# Side-chain changes in a minibinder for a BFD-like domain

The target was the BFD-like [2Fe-2S] binding domain-containing protein from Carboxydocella.

Target sequence: MAGCGQACCSQEGCGEKNQIPRCPICGNEGQPVSPRTLRNLLKTGLIEQIVEEDYHLCQNPECQVVYFHRELGQIFGRDALTVKVWWKDPGLDVPLCYCKGVTRGQIREAWEKGARTFAEIVKATGAMGGRRCEYENPAGRCCSSAIQAYLQELEGNINFG

Starting binder: GEDEEEKKIFIAQFIKFNEEYKKNPKGSKWKKEYEKFLEAFYKFQARVVKKKKKKKKKKKKKN

Structure prediction before any mutation:
């Protein structure tokens, strides 16, 4: 296995440069995010620092870091953004669909009125379809997974209370 | 280098503020210190990023 461990770098990029970048503060694996997202959401005084590639977001809800760049060592905390970050802030006033402004609380209200499936929630709240997620969602991607995760949380809460 | 040592100090402080956040997310005392820290950190970060951008340009021109 010693040869396999060394050969893994040739197969999958097992070296430090080829590993998924980790948040420099909490160590959790990052998730790629477009610089366009940062340019649209970071406070004006920070925009000039943004480069054209290789940003990742920190997925840890308990960490202040939202964006980082491994090679340059940049870090941007949640204070650097102009919006609340849905995976960092559990509040009901926080959007899960930023393009349409649909908050966690609005989804919970639709749930309480009987909507259960993703399709029913979308119909009841007007979430999805804005086509600006790369600019408006701090994750720089479709909000469907965030909404699905929240619906699973709501379903689980019925079982405990 | 000197920038790398200064970065280690900033990283250590950032970790400390993460722990303060975990303990007391709405605390006002650590937040005031955190805001001062962030001001210094983002200025440091801007200088370091500029240096690294200049080094990349020089490498491309030699290509």
């Amino acid at each position: 296995m010693a040869g396999c461990g060394q050969a893994c770098c040739s197969q999958e990029g097992c070296g430090e440069k080829n590993q998924i970048p980790r948040c420099p503060i909490c160590g959790n694996e990052g998730q790629p995010v477009s610089p366009r997202t940062l340019r649209n959401l970071l406070k004006t005084g920070l925009i000039e620092q943004i480069v054209e590639e290789d940003y990742h977001l920190c997925q840890n809800p308990e960490c202040q870091v939202v964006y980082f760049h491994r090679e340059l060592g940049q870090i941007f905390g949640r204070d650097a953004l102009t919006v609340k970050v849905w995976w960092k802030d559990p509040g009901l006033d926080v959007p899960l669909c930023y393009c349409k402004g649909v908050t966690r609380g609005q989804i919970r209200e639709a749930w309480e009125k009987g909507a259960r499936t993703f399709a029913e929630i979308v119909k009841a709240t007007g979430a999805m379809g804005g086509r600006r997620c790369e600019y408006e969602n701090p994750a720089g991607r479709c909000c469907s997974s965030a909404i699905q995760a929240y619906l699973q949380e709501l379903e689980g809460n019925i079982n405990f209370g | 280098g000197e920038d790398e040592e200064e970065k280690k100090i900033f990283i250590a402080q950032f970790i400390k503020f993460n722990e303060e956040y975990k303990k007391n997310p709405k605390g006002s005392k650590w937040k005031k210190e955190y805001e001062k820290f962030l001001e210094a950190f983002y200025k440091f970060q801007a200088r370091v990023v500029k240096k690294k951008k200049k080094k990349k340009k020089k490498k491309k021109k030699k290509n």

Every structure and outcome here was predicted by computer, and none was tested experimentally.

## The second helix and the target's Ile75

We began with p.Phe41Tyr, p.Tyr42Arg and p.Val49Asn, all in the binder's second helix. Phe41 had rested on target Ile75, and Val49 on target Gln74. Tyr42 had met the target's Leu46 and Phe76, with hydrogen bonds to its Gln49 and Gly77.

With these substitutions in place, predicted affinity was far lower, and the starting design remained the current lead. No reliable binding arrangement emerged. Added polarity probably suited this greasy patch poorly.

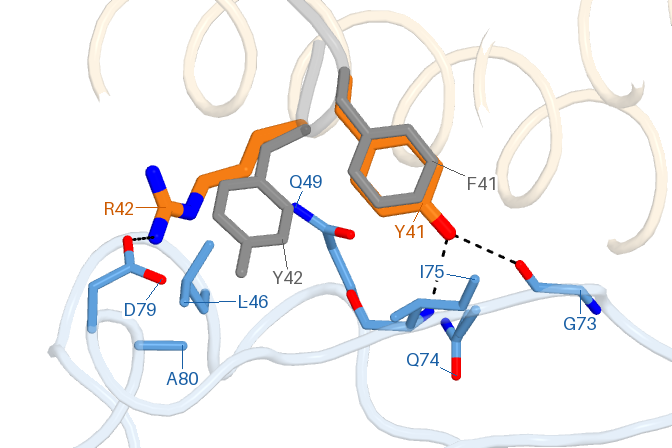
Binder p.Tyr42Arg and p.Phe41Tyr near target Leu46, Gln49 and Ile75, with old side chains gray, new ones orange and target residues blue. Each close-up shows one of several predicted models, with close polar atoms joined by dashes; the text goes by what most predictions agree on, which may be fewer bonds.

## The first helix and the target's loops

Next came p.Ile11Val, p.Asn18Trp and p.Lys52Phe. On the target, Ile11 had touched Ile25, Asn18 had met Cys63 and hydrogen-bonded to the Gln64 backbone, and Lys52 had bonded to the Leu72 backbone.

This variant looked like a much worse binder in the prediction. Valine only grazed the target, tryptophan lay against Gln64, and phenylalanine against Val51 and Leu72. Losing both backbone bonds may have outweighed the added bulk.

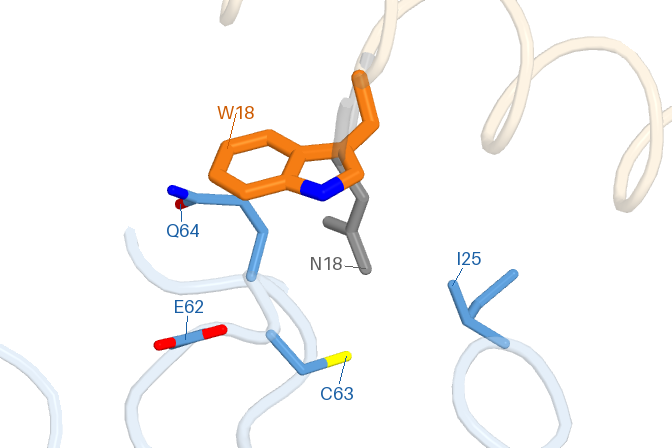
Binder p.Asn18Trp beside target Ile25, Glu62, Cys63 and Gln64.

We then had p.Phe14Lys with p.Leu38Phe. Phe14 had covered the target's Ile25 and Ile75, while Leu38 had leaned on its Asp79.

The variant was expected to bind far less tightly than the current lead. Lys14 formed a salt bridge with target Asp79, and Phe38 reached Asp79 and Ala80. The new charge pair apparently could not repay uncovering two isoleucines.

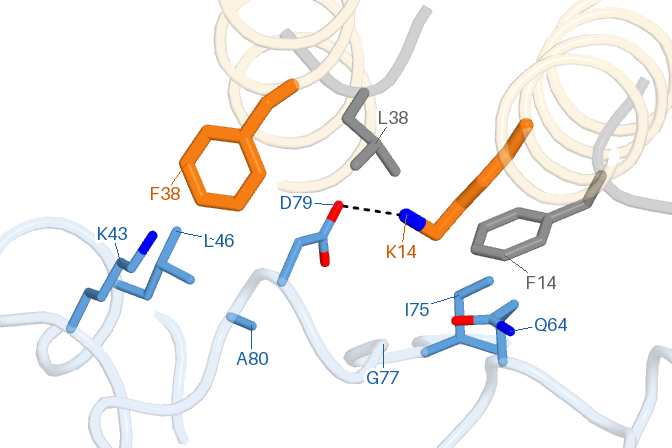
Binder p.Phe14Lys and p.Leu38Phe with target Ile75, Asp79 and Ala80.

Another pair, p.Phe14Glu and p.Lys52Arg, replaced the same ring and the lysine bonded to target Leu72.

Against the current lead, the predicted advantage went heavily to the lead. Glu14 kept target Ile25 but lost Ile75, while Arg52 formed a salt bridge with target Glu71. Again, a charge beside hydrophobic surface was a plausible cost.

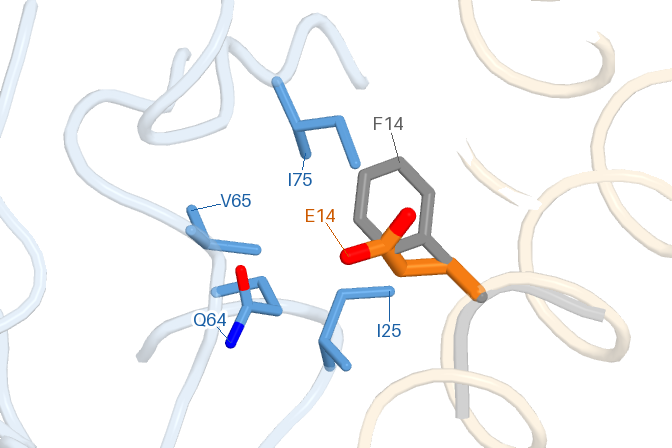
Binder p.Phe14Glu with target Ile25, Gln64, Val65 and Ile75.

## Along the target's strand and its neighbors

The next variant combined p.Ile11Gln, p.Gln45Arg and p.Lys52Glu. Ile11 and Lys52 had touched target Ile25 and Leu72, respectively. Gln45 had lain on target Gln74, hydrogen-bonding to Gln49 and the Ile75 backbone.

Introducing these was predicted to weaken binding greatly, and the model could not place the binder with confidence. An amide can both donate and accept hydrogen bonds, whereas arginine's side chain only donates. Glutamate may also have been repelled by target Glu71.

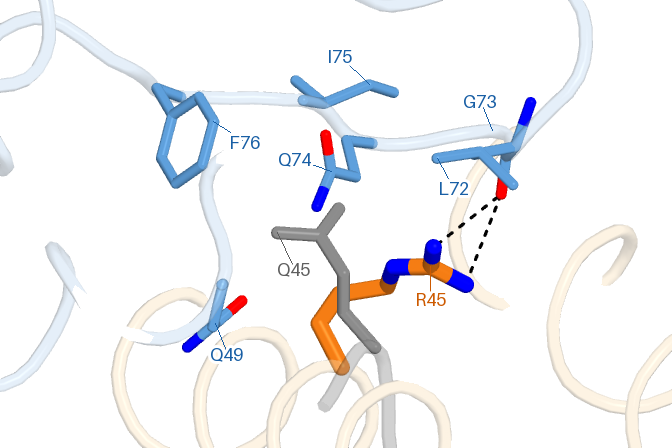
Binder p.Gln45Arg with target Gln49, Gln74 and Ile75.

Then came p.Ile15Lys, p.Ala46Gly and p.Lys51Tyr. Ile15 had brushed target Ile25, Ala46 had sat against target Gln49, and Lys51 had no lasting partner.

Once these were in the sequence, computed affinity fell sharply, with no trustworthy pose. So few original contacts explained little, although glycine could have loosened the helix.

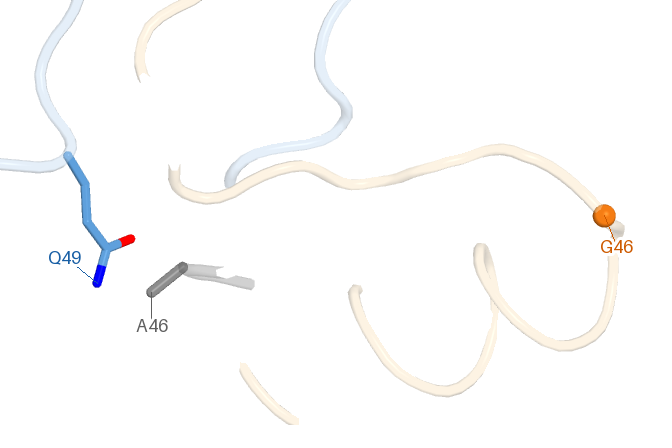
Binder p.Ala46Gly beside target Gln49, with the variant superimposed on the earlier design's pose.

We moved to p.Asn18Val, p.Lys52Arg and p.Lys53Asp. Asn18 and Lys52 had supplied backbone bonds to target Gln64 and Leu72, and Lys53 had touched target Val51.

The modelled variant looked far worse than the current lead, and its placement was uncertain. Valine's side chain could not hydrogen-bond, and aspartate may have sat badly near the target's glutamates.

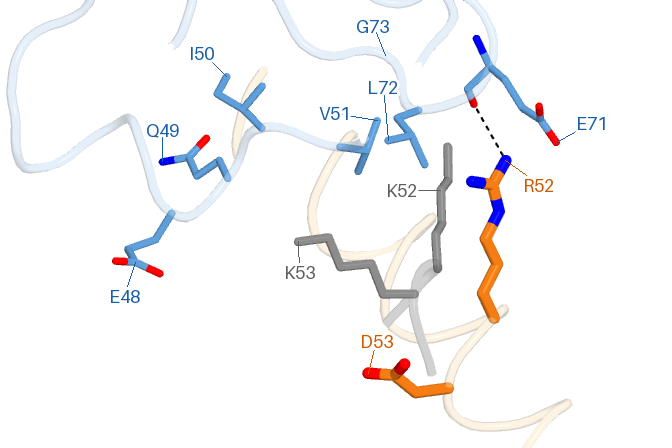
Binder p.Lys52Arg and p.Lys53Asp with target Glu48, Val51, Glu71 and Leu72.

The substitutions p.Ile15Val, p.Asn18Ile and p.Leu38His altered residues that had faced target Ile25, Gln64 and Asp79, respectively.

This variant was predicted to bind much less tightly, again without a dependable pose. The missing Asn18 amide was a recurring suspect, though never tested alone.

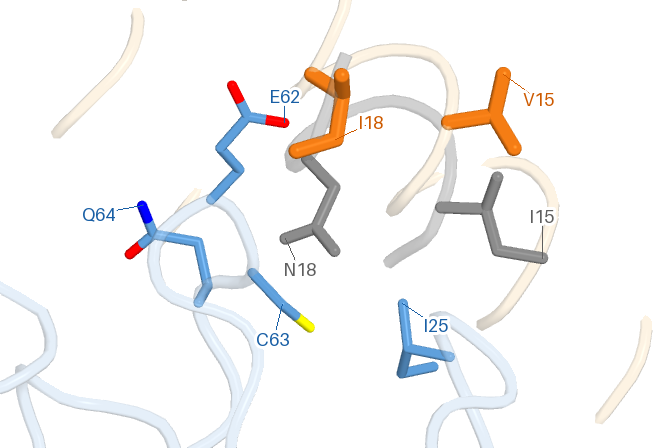
Binder p.Asn18Ile and p.Ile15Val near target Ile25, Cys63 and Gln64, with the variant overlaid on the earlier design's pose.

Next were p.Asn18Ala, p.Phe41Arg and p.Gln45Glu. The two amides had bonded to the target backbone at Gln64 and Ile75, and the ring had covered the latter residue.

The computed comparison favored the current lead by a wide margin, and no convincing complex appeared. Removing both amides while placing a charge on hydrophobic surface probably left too little to position the helices.

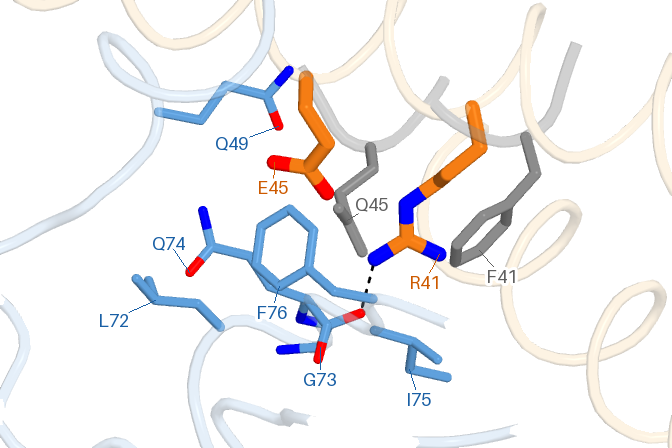
Binder p.Gln45Glu and p.Phe41Arg with target Gln49, Gln74, Ile75 and Phe76.

The pair p.Tyr42Phe and p.Gln45Met changed the residues that had bonded to the target backbone at Gly77 and Ile75.

With this pair introduced, binding was expected to weaken, so the starting design still led. Phe42 retained only target Leu46, and Met45 only target Gln74. Similar shapes without the hydroxyl and amide seemed insufficient, probably because the strand's backbone needed polar partners.

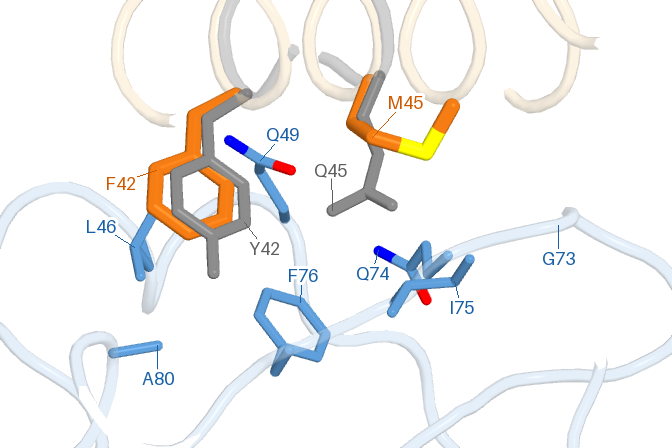
Binder p.Tyr42Phe and p.Gln45Met with target Leu46, Gln74, Ile75 and Phe76.

## Around the target's Val51 and Leu72

We next saw p.Lys7Met with p.Lys52Tyr. Lys7 had just reached target Gly73, while Lys52 had lain against target Leu72 and bonded to its backbone.

Once both were present, predicted affinity was higher, and this variant became the current lead. Tyr52 covered target Val51 and Leu72, while Met7 lightly touched Leu72 and Gly73. Broader hydrophobic contact may have helped, though either substitution could have contributed. The Lys52 backbone bond and the bond from binder Gln45 to target Gln49 both vanished, so neither appeared essential.

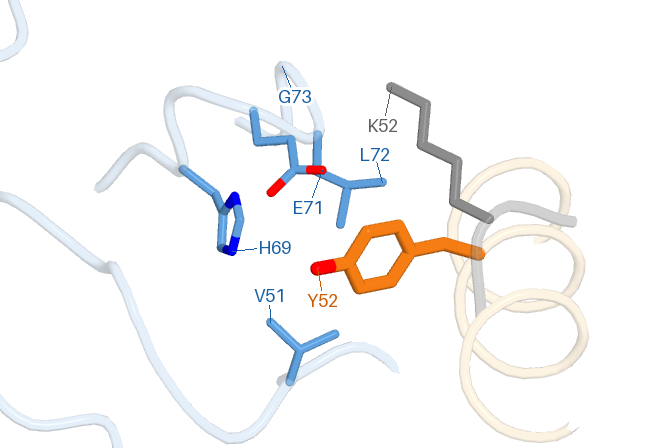
Binder p.Lys52Tyr with target Val51, Glu71 and Leu72.

On that background came p.Ile11Phe, p.Lys22His and p.Lys53Arg. Ile11 had touched target Ile25, Lys22 had touched target Glu62, and Lys53 had bonded to the target's Glu48 backbone.

The variant looked like a worse binder in the prediction. Yet Phe11 spread over target Pro24, Ile25 and Gly73, His22 bonded to the Glu62 backbone, and Arg53 bonded to those of Glu48 and Ile50. Binder Tyr21 and Tyr34 lost contacts with the target's Glu62 and Gln64, respectively, but the contacts gave no clear explanation.

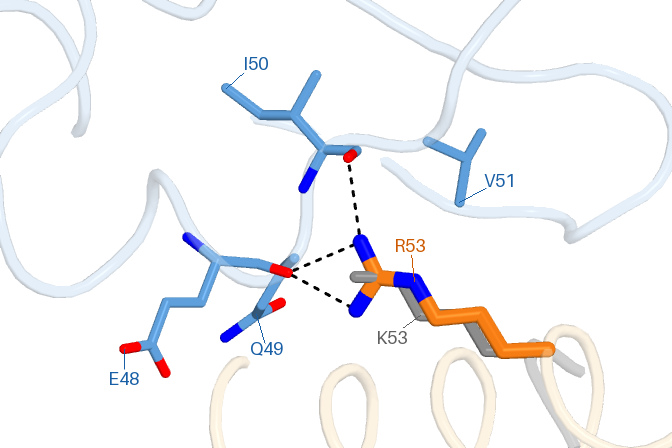
Binder p.Lys53Arg with target Glu48, Gln49, Ile50 and Val51.

Then came p.Lys22His, p.Val48Lys and p.Tyr52Phe. Lys22 had met target Glu62, Val48 had skimmed target Leu72, and Tyr52 had covered that leucine and Val51.

This variant was expected to bind less tightly than the current lead. His22 kept its partner, Lys48 bonded to the target's Leu72 backbone, and Phe52 added target Glu71. However, binder residues 14, 15 and 21 each lost a contact, suggesting that the first helix sat less snugly.

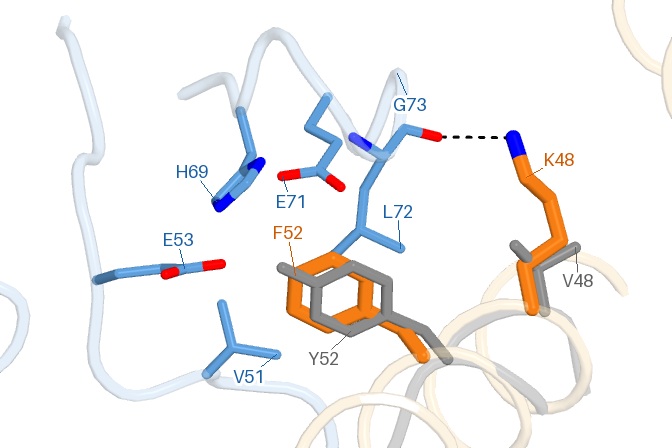
Binder p.Tyr52Phe and p.Val48Lys with target Val51, Glu71 and Leu72.

## Around the target's Ile25 and Gln64

The next variant carried p.Phe14Met, p.Tyr21Ile and p.Lys61Leu. Phe14 had touched the target's Ile25, Val65 and Ile75. Tyr21 had met its Glu62 and Gln64 and bonded to its Arg78, while Lys61 had no steady partner.

Here the predicted advantage went to the variant, which became the current lead. Met14 kept only target Ile25, Ile21 kept only Gln64, and Leu61 made no stable contact. Meanwhile, binder Tyr42 gained target Ile75 and Asp79. Smaller hydrophobic side chains may have let the helices settle better, though no substitution could be credited alone.

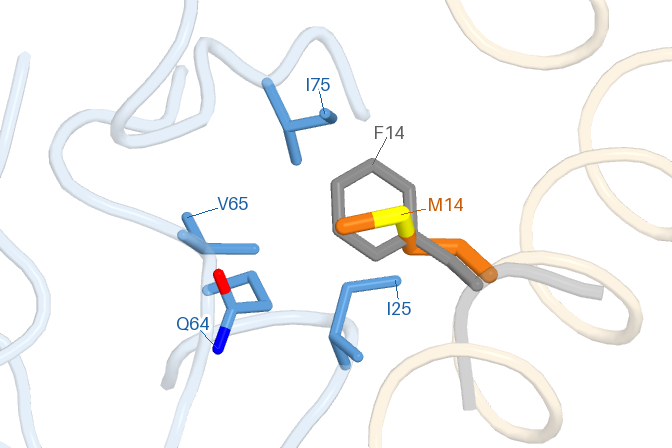
Binder p.Phe14Met with target Ile25, Gln64, Val65 and Ile75.

To this lead were added p.Ile11Phe, p.Lys43Ala and p.Lys62His. Only Ile11 had held a steady contact, with target Ile25.

With these introduced, predicted binding stayed about the same, and the lead was kept. Phe11 reached target Pro24, Ile25 and Gly73, and the other two stayed unengaged. Binder Asn18 lost its contact with Ile25, perhaps offsetting the ring's gain.

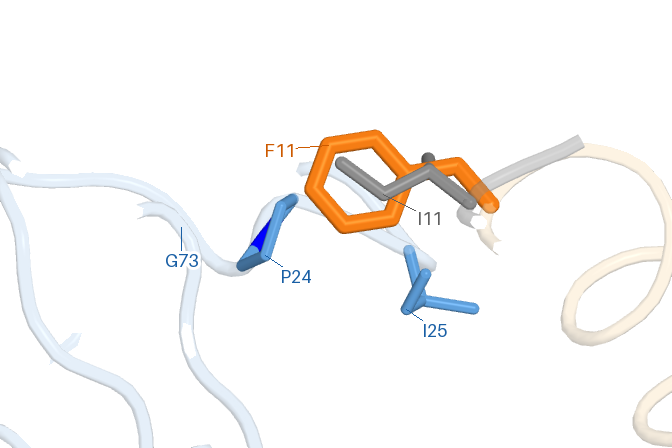
Binder p.Ile11Phe with target Pro24, Ile25 and Gly73.

The combination p.Ile11Phe, p.Lys22His and p.Lys53Arg then returned on the newer background. Ile11 had touched target Ile25, Lys22 had formed a salt bridge with target Glu62, and Lys53 had met target Val51 and bonded to the Glu48 and Ile50 backbones.

This time computed affinity was essentially unchanged, and the lead stayed. Phe11 again spread out, His22 touched Glu62 without the salt bridge, and Arg53 kept both bonds. Since the same trio had fared worse earlier, its effect seemed to depend on the surrounding sequence.

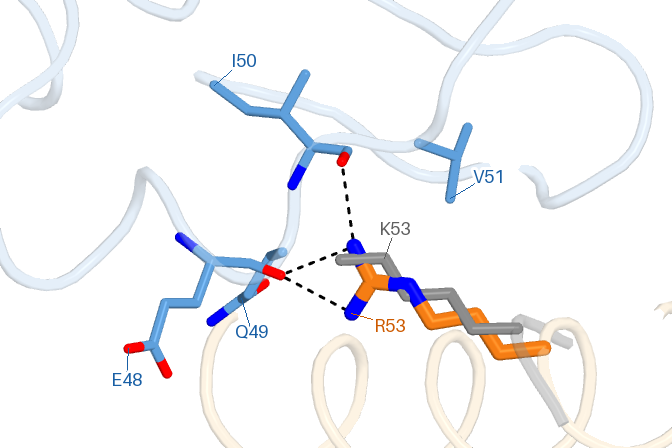
Binder p.Lys53Arg with target Glu48, Ile50 and Val51.

The pair p.Ile11Phe and p.Ile15Lys replaced two residues that had both rested on target Ile25.

In the prediction, it looked neither better nor worse than the current lead, and was not carried forward. Phe11 made the same wider contact, while Lys15 still touched Ile25, presumably through its carbon chain. This tolerance suggested that Lys15 alone had not caused the earlier large loss.

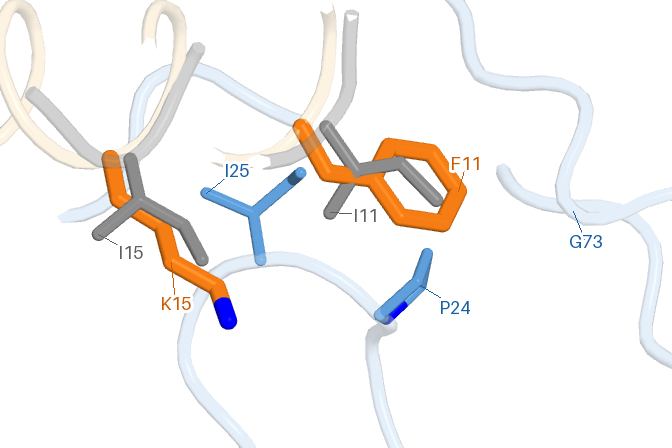
Binder p.Ile11Phe and p.Ile15Lys with target Pro24, Ile25 and Gly73.

## The interface as a whole

The best design carried p.Lys7Met, p.Phe14Met, p.Tyr21Ile, p.Lys52Tyr and p.Lys61Leu. It was predicted to bind better than the starting design, with a confidently modelled interface.

Final binder: GEDEEEMKIFIAQMIKFNEEIKKNPKGSKWKKEYEKFLEAFYKFQARVVKKYKKKKKKKKLKN

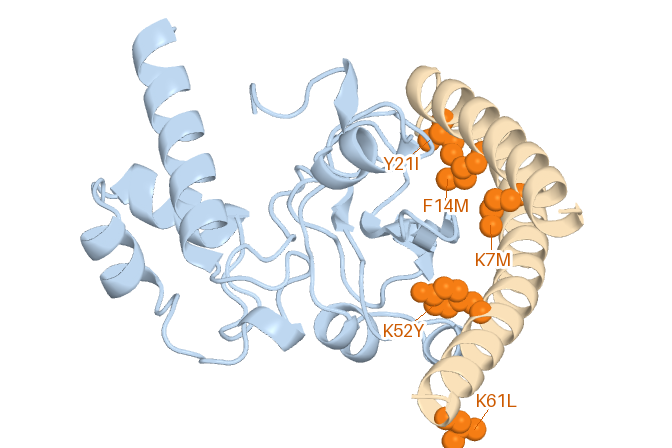
The final complex, with the target pale blue, the binder pale orange and side chains differing from the start as orange spheres.

Because substitutions always came in groups, the lessons were inferences. The predictions favored hydrophobic cover for the target's two isoleucines: binder Ile11, Met14 and Ile15 on Ile25, and Phe41 on Ile75. They also favored keeping Asn18, Tyr42 and Gln45, whose polar groups met the target backbone at Gln64, Gly77 and Ile75.

Around that core, the preferred design placed Tyr52 over target Val51 and Leu72, Met7 on Gly73 and Ile21 on Gln64. Binder lysines 22, 53 and 56 faced the target's acidic loops, and Leu38 rested on its Asp79.

The predictions argued against charges at binder positions 14 and 41, smaller or polar residues at 11, glycine at 46, and acids at 52 or 53. Extra contacts alone, as with Phe11, brought no expected gain. Above all, they favored keeping the hydrophobic cover and those three backbone partners together.